Fitting an antibody to the aromatic face of a cold-shock protein

A flat patch of exposed aromatic rings offers an antibody plenty of greasy surface but no deep pocket. Charged and polar groups surround it, and any that get buried need new partners to replace water. That is the problem posed by this cold-shock protein from a candidate division WOR-3 bacterium. The structures and outcomes here all come from computation, and none has been measured.

Target sequence, possibly one domain of the protein: MQRGQVKWYDEQRGFGFIRAEVGDRDVFVYSEDIVDKGERVLKPGEWVKFEITEAAQGPRAVNVQRELASVKD

Starting antibody Fv: VH: QVQLVESGGGVVQPGRSLRLSCAASGFTFIDNLMHWVRQTTGKGLEWVAIINAATGSKYYADSVKGRLTISRDNSKNTLYLQMNSLRVEDTALYYCAREEKRGNRTLLGMDIWGQGTMVTVSS VL: DIQMTQSPSTLSASVGDRVTITCRASQSVRNLLAWYQQKPGKAPNLLIYKASTLFSGVPSRFSGSGSGTEFTLTISSLQPDDFATYYCQQNGMPQTFGQGTRVEIK

Co-folded model of the target and the binder:
Amino acid sequence: MQRGQVKWYDEQRGFGFIRAEVGDRDVFVYSEDIVDKGERVLKPGEWVKFEITEAAQGPRAVNVQRELASVKD
Amino acid sequence: QVQLVESGGGVVQPGRSLRLSCAASGFTFIDNLMHWVRQTTGKGLEWVAIINAATGSKYYADSVKGRLTISRDNSKNTLYLQMNSLRVEDTALYYCAREEKRGNRTLLGMDIWGQGTMVTVSS
Amino acid sequence: DIQMTQSPSTLSASVGDRVTITCRASQSVRNLLAWYQQKPGKAPNLLIYKASTLFSGVPSRFSGSGSGTEFTLTISSLQPDDFATYYCQQNGMPQTFGQGTRVEIK
């Protein structure tokens, strides 16, 4: 698992990009790869954990989970 | 007033490179999604690529990945398509198009198009 | 990729006719569907986005409907300015166009 920050997420399309913390590169994400039960929606600026798989377009994020606030939900 | 103008098309041999430009005016370029779309007499319209002008995030059609590169220069309000290893199948009229974006909501349609620039790949 | 199939490919009609064009997706695209009009020698123009929302400045005789895999564009009373080619587009990611429907004068 690695960490990154959501750069852009199009909620209507269910598609977006995460800037990986290590390597500082864009990794694309589909809503279907967000494993949070409550929402398959990300917001720009959120920190997430994920795994990278190589897809034809380049790196793709899978098993994407929000980092929850450490203070309170 | 709001306008997109493509340039850089021409006739080239297979395997060569070409760079297309799309100059934007009359709107705030950085706030938008920008697309390349191409058209042939045989296949009609084919979507090529998208870029988020603010973030630089980009995505390609499978048919062009690895050969064509979308990019932009926000200081010049200009969109680019770098075309490498050109094939006869890349022969088309190339449009740039805007998808208006307001905050994190996008239009979900291309509302401004240029007139296109012709690329012909032939021996 | 999601395949988009339009029908008919060519349609002959008279001014005043009600015209319906169908677009079918190979899998659900929810409401991520736009319609464009293109006249010879011109760039496409956006007519409808999100399946049924009329773009600003488009005449009200145009309407869109459908969701999922089946969509229609309707022109309630065809006008001379409406003889053109019409394209549907699913605009998820990646995006694909239908092959087009040419509406010509009868």

Numbering runs sequentially along each chain, and antibody residues are marked VH or VL. The target's strands carry the aromatics Trp8, Phe15, Phe17, Phe28 and Tyr30, along with Asp10 and Asp26, while its loops supply Gln12, Arg13 and Gln57. Each trial is compared with the baseline, the best design so far.

The first trial changes VH tyrosine 59 to leucine and VL arginine 30 to asparagine. The tyrosine lies against the target's Phe15, Phe17, Phe28 and Gln57 and hydrogen-bonds to its Tyr30, while the arginine binds the backbone of target Gln12 and Arg13. The pair scores below the baseline. The antibody docks differently, with the leucine grazing target Gln12 and the asparagine grazing Asp26 and Phe28. Either lost anchor could be responsible.

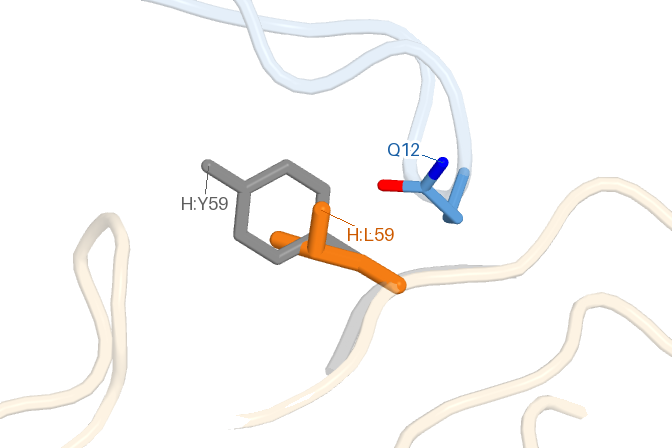
VH tyrosine 59 to leucine near target Gln12, overlaid on the new pose, with the old side chain gray, the new one orange and target residues blue. These views use one predicted model apiece and draw its polar contacts as dashes; only those that persist from model to model count as bonds in the text.

Trial 2 combines VH threonine 106 to serine with VL arginine 30 to lysine. The threonine hydrogen-bonds to target Asp10, Gln12 and Arg13, on the same stretch the arginine holds. The predicted effect is strongly negative, and no reliable binding mode emerges. Both swaps are conservative, but serine lacks a methyl that may orient the hydroxyl, and lysine lacks arginine's broad array of donors.

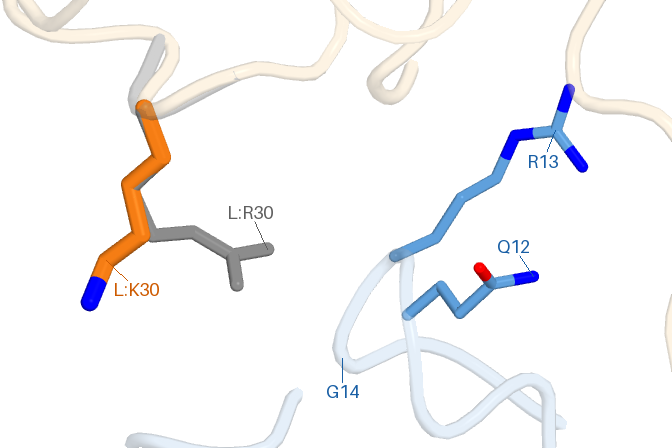
VL arginine 30 to lysine, overlaid on the baseline pose beside target Gln12, Arg13 and Gly14.

Next come VH threonine 55 to glutamate and VL asparagine 91 to threonine. The old residues make backbone hydrogen bonds with target Lys7 and Arg13 respectively, and the threonine also rests against Lys7. Together the mutations are computed to be unfavorable. The glutamate only brushes Lys7, forming no salt bridge. VL Thr91 keeps its backbone bond, but VL Met93 loses one to target Tyr30.

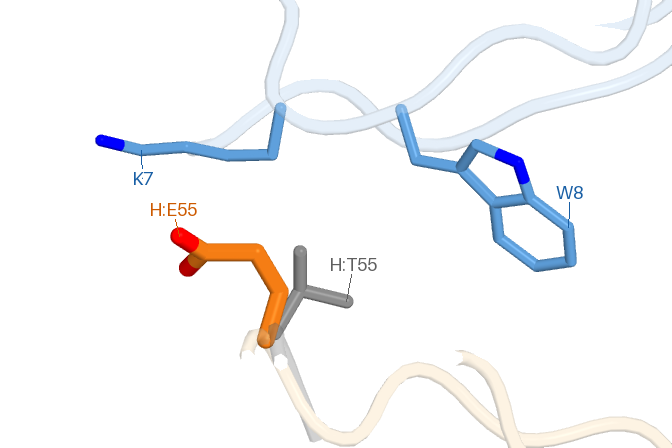
VH threonine 55 to glutamate, with target Lys7 and Trp8.

Trial 4 changes VH glycine 56 to valine, at a position with no lasting target contact. This is predicted to be severely damaging, and the docking becomes uncertain. Contacts offer no explanation, though CDR-H2 may need a backbone turn that glycine makes easily and branched valine resists.

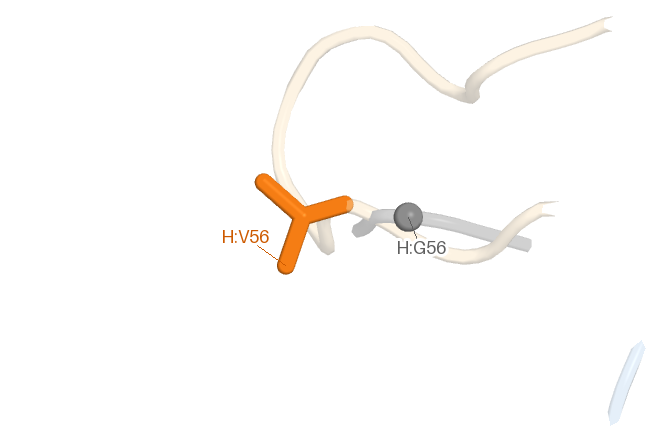
VH glycine 56 to valine, with no target residue close enough to draw.

In trial 5, VH leucine 33 to glutamate accompanies VH leucine 108 to threonine. The first leucine sits against target Trp8, the second against Gln12 and Arg13. The variant scores far below the baseline and has no dependable pose. Burying a charge beside tryptophan could be costly, as could shrinking the cover over the loop, but the two effects cannot be separated.

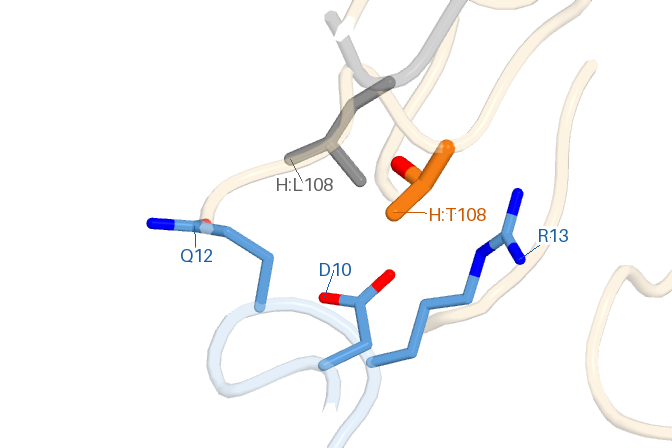
VH leucine 108 to threonine, with target Asp10, Gln12 and Arg13.

Trial 6 takes VL asparagine 91 to arginine, where the old residue makes a backbone hydrogen bond with target Arg13. The mutation is predicted to destabilize the complex greatly, leaving its geometry unresolved. A long, positive side chain may crowd this spot and repel Arg13.

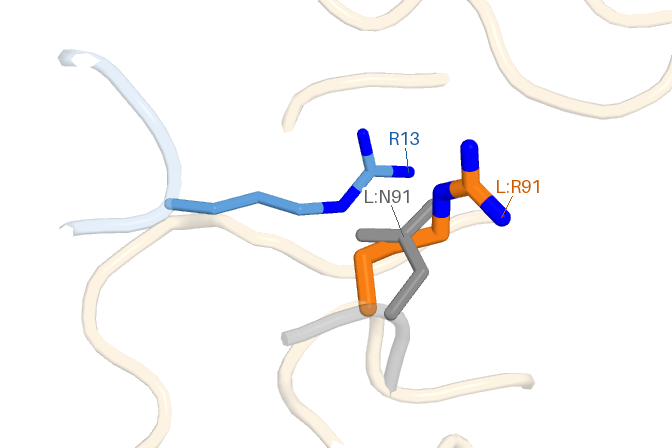
VL asparagine 91 to arginine, overlaid on the baseline pose beside target Arg13.

Trial 7 changes VH serine 57 to glutamine. The serine lies against target Trp8 and Phe17. The predicted effect is positive, and this becomes the baseline. Glutamine keeps both aromatic contacts and adds a hydrogen bond to target Asp26, probably because it is long enough to cross the rings and reach their polar rim. The pose shifts, and VH Tyr59 loses touch with target Phe15.

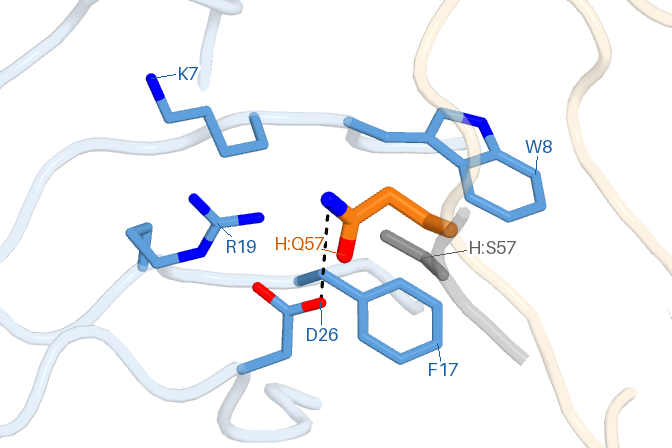
VH serine 57 to glutamine, with target Trp8, Phe17 and Asp26.

Trial 8 turns VH glutamate 99 to tryptophan, at the site of a salt bridge with target Arg13. The change is computed to be highly unfavorable, and no convincing pose is found. A bulky, neutral ring probably leaves the arginine both cramped and without its countercharge.

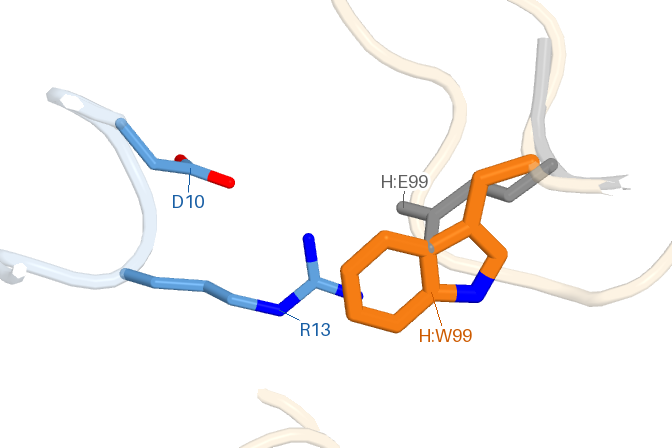
VH glutamate 99 to tryptophan, overlaid on the baseline pose near target Asp10 and Arg13.

The next mutation is VL methionine 93 to proline. Methionine rests on target Phe15. The predicted effect is large and negative. Proline makes no consistent contact with the target, plausibly because it has little reach and also constrains the CDR-L3 backbone.

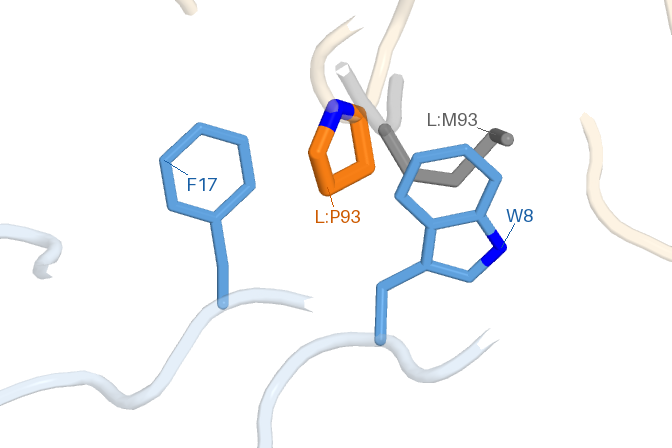
VL methionine 93 to proline, overlaid on the new pose with target Trp8 and Phe17.

Trial 10 changes VH threonine 106 to asparagine. In this baseline the threonine hydrogen-bonds to target Arg13 and, through a backbone bond, to Gln12. The variant falls far below the baseline. Asparagine still bonds to Gln12 but merely leans on Arg13, while VH Leu33 and Asn52 pick up contacts with this target loop. That rearrangement suggests that polarity alone cannot replace threonine's shape.

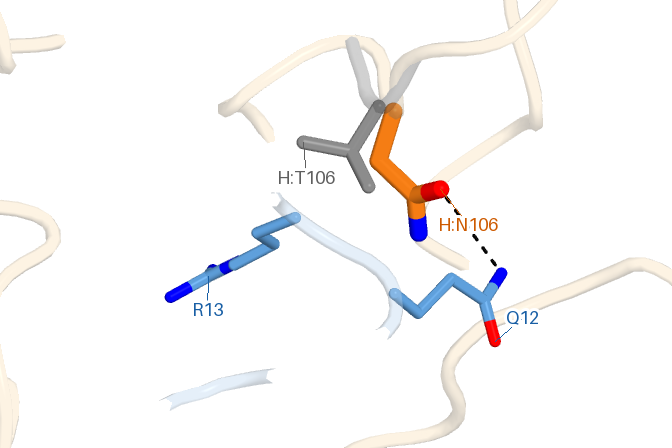
VH threonine 106 to asparagine, overlaid on the new pose with target Gln12 and Arg13.

Trial 11 makes a single change, VL arginine 30 to serine, at the residue that binds the backbone of target Gln12 and Arg13. It is predicted to be very damaging. Serine ends up elsewhere, touching target Phe28 and bonding to Tyr30 and Gln57, while VL Ser67 bonds to the backbone of target Ala56. The arginine seems to help set the antibody's orientation, and the new bonds do not make up for it.

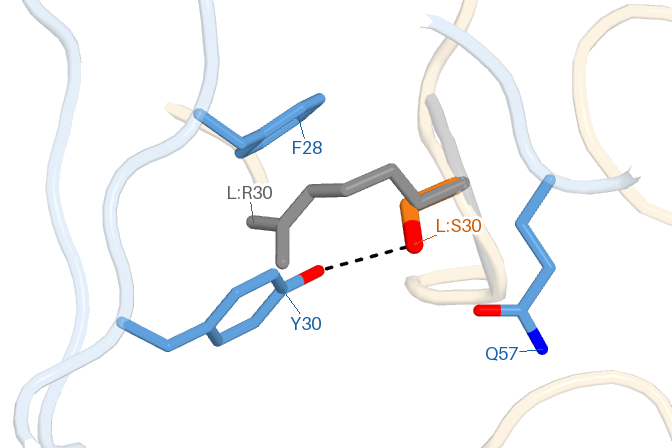
VL arginine 30 to serine, overlaid on the new pose with target Phe28, Tyr30 and Gln57.

Trial 12 changes VH tyrosine 59 to arginine. The tyrosine now contacts target Phe28 and Gln57 and hydrogen-bonds to Tyr30. Arginine is predicted to be tolerated, scoring about level, so the baseline stays. In a shifted pose it keeps the packing and moves the hydrogen bond to target Gln57, and VH Arg105 settles against Gln12. Its flat guanidinium group may stand in for a ring.

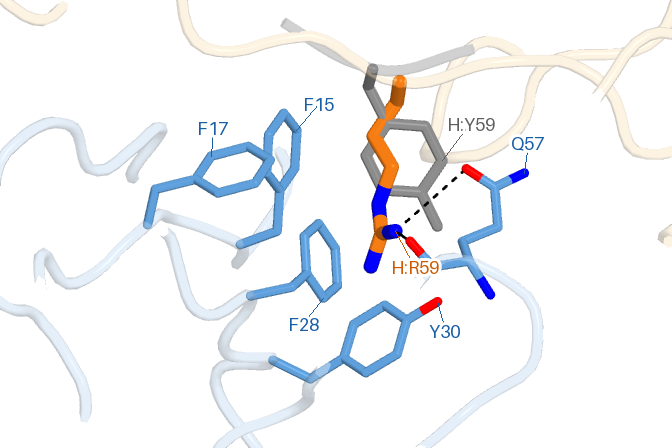
VH tyrosine 59 to arginine, with target Phe28, Tyr30 and Gln57.

Trial 13 pairs VH tyrosine 59 to phenylalanine with VH arginine 105 to leucine. The tyrosine has the same partners as before, and the arginine only skims target Gln12. The pair is predicted to be advantageous and is carried forward as the baseline. As the pose shifts, phenylalanine gives up the bond to target Tyr30 but contacts Phe15, Phe17, Phe28 and Gln57. Leucine rests on target Gln12, and VH Thr106 regains its bond to Asp10. Closer nonpolar packing is a plausible reason, though neither mutation can be credited alone.

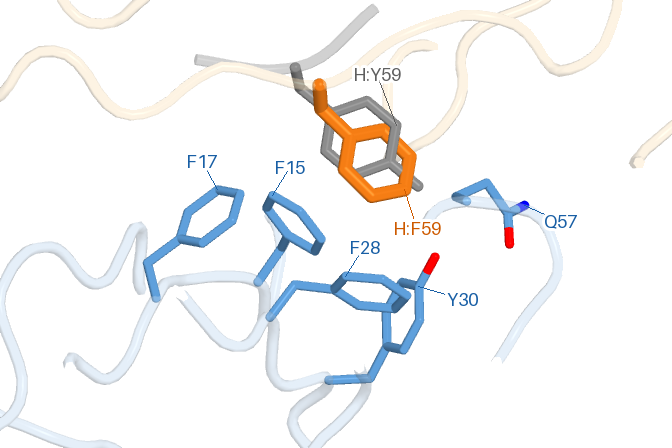
VH tyrosine 59 to phenylalanine, with target Phe15, Phe17, Phe28, Tyr30 and Gln57.

Trial 14 changes VL asparagine 91 to glutamate, again at the backbone bond with target Arg13. This is computed to be strongly unfavorable. The bond survives and VL Met93 gains contact with Arg13, so the contacts do not explain the loss. No new salt bridge appears, and a partly buried charge may be the cost.

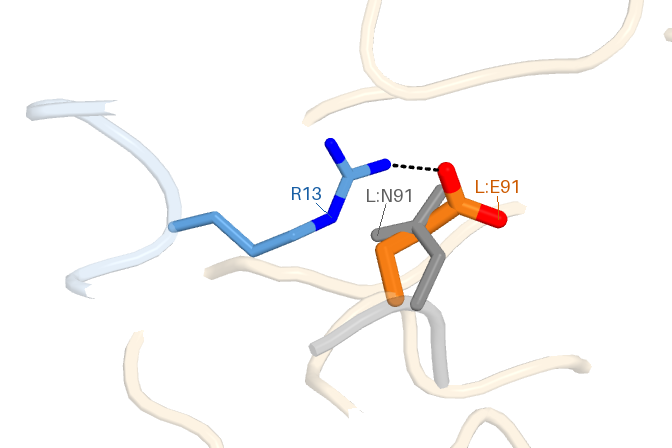
VL asparagine 91 to glutamate, with target Arg13.

Trial 15 combines VH leucine 108 to phenylalanine with VL glycine 92 to arginine. The leucine covers target Gln12 and Arg13, and the glycine just reaches Arg13. The pair is predicted to destabilize the complex severely, with no trustworthy pose. Both add bulk around Arg13, and one adds a like charge, so either could be responsible.

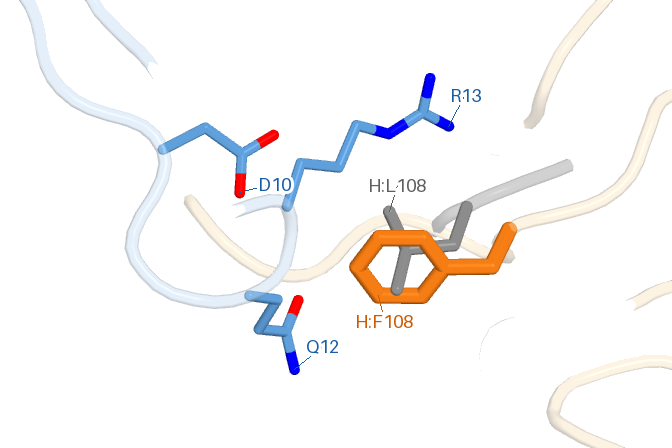
VH leucine 108 to phenylalanine, with target Asp10, Gln12 and Arg13.

Trial 16 changes VH threonine 106 to isoleucine, where the hydrogen-bond partners are now target Asp10 and Gln12. It scores far below the baseline, and the docking is again uncertain. Isoleucine keeps the branching but lacks the hydroxyl. Taken with the serine and asparagine variants, this suggests the position needs both.

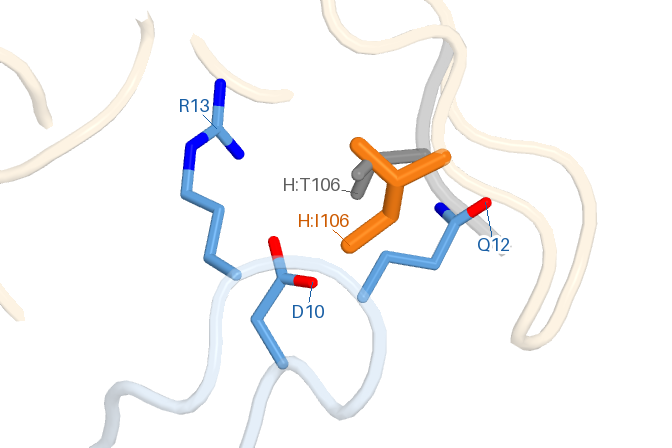
VH threonine 106 to isoleucine, overlaid on the baseline pose with target Asp10, Gln12 and Arg13.

Trial 17 takes VH phenylalanine 59 to methionine. The ring lies against target Phe15, Phe17, Phe28 and Gln57. The predicted effect is negative. Methionine retains only Gln57, and VH Thr106 trades its bond to target Asp10 for one to Arg13. A flexible chain apparently covers this patch less well than a flat group.

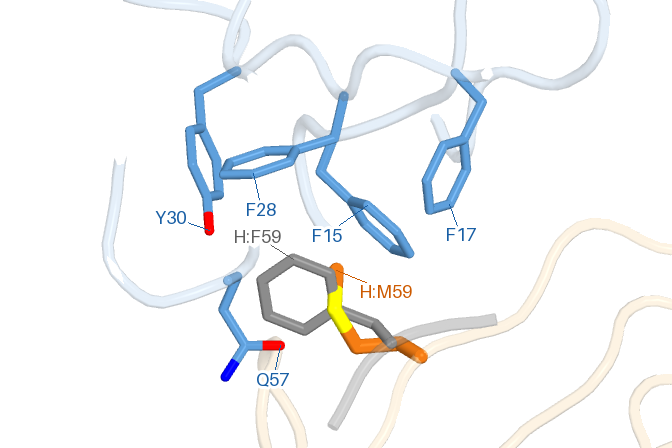
VH phenylalanine 59 to methionine, with target Phe15, Phe17, Phe28 and Gln57.

The best design is the one from trial 13, carrying VH serine 57 to glutamine, tyrosine 59 to phenylalanine and arginine 105 to leucine. It scores far above the start, and its interface is predicted with confidence.

Its sequence: VH: QVQLVESGGGVVQPGRSLRLSCAASGFTFIDNLMHWVRQTTGKGLEWVAIINAATGQKFYADSVKGRLTISRDNSKNTLYLQMNSLRVEDTALYYCAREEKRGNLTLLGMDIWGQGTMVTVSS VL: DIQMTQSPSTLSASVGDRVTITCRASQSVRNLLAWYQQKPGKAPNLLIYKASTLFSGVPSRFSGSGSGTEFTLTISSLQPDDFATYYCQQNGMPQTFGQGTRVEIK

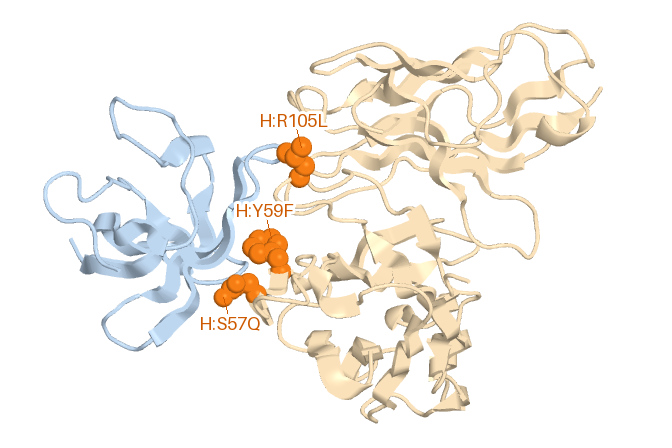
The final complex, with the target pale blue, the antibody pale orange and the side chains that differ from the start as orange spheres.

On the target's aromatic face, the predictions favor a flat side chain at VH 59, phenylalanine in the best design, and a glutamine at VH 57 that spans target Trp8 and Phe17 to reach Asp26. VH Leu33 and Asn52 also cover Trp8, VL Met93 covers Phe15, and the framework residues VH Asp62 and Lys65 hold target Gln57.

Around target Gln12 and Arg13, the predictions favor keeping a precise polar fit: a negative charge at VH 99, threonine's branched hydroxyl at VH 106, arginine at VL 30 and neutral asparagine at VL 91. Leucines at VH 105 and 108 supply the packing, although changes there were only tried in pairs. The predictions argue against adding bulk or charge beside target Arg13, and against restricting the loops at VH Gly56 or VL Met93.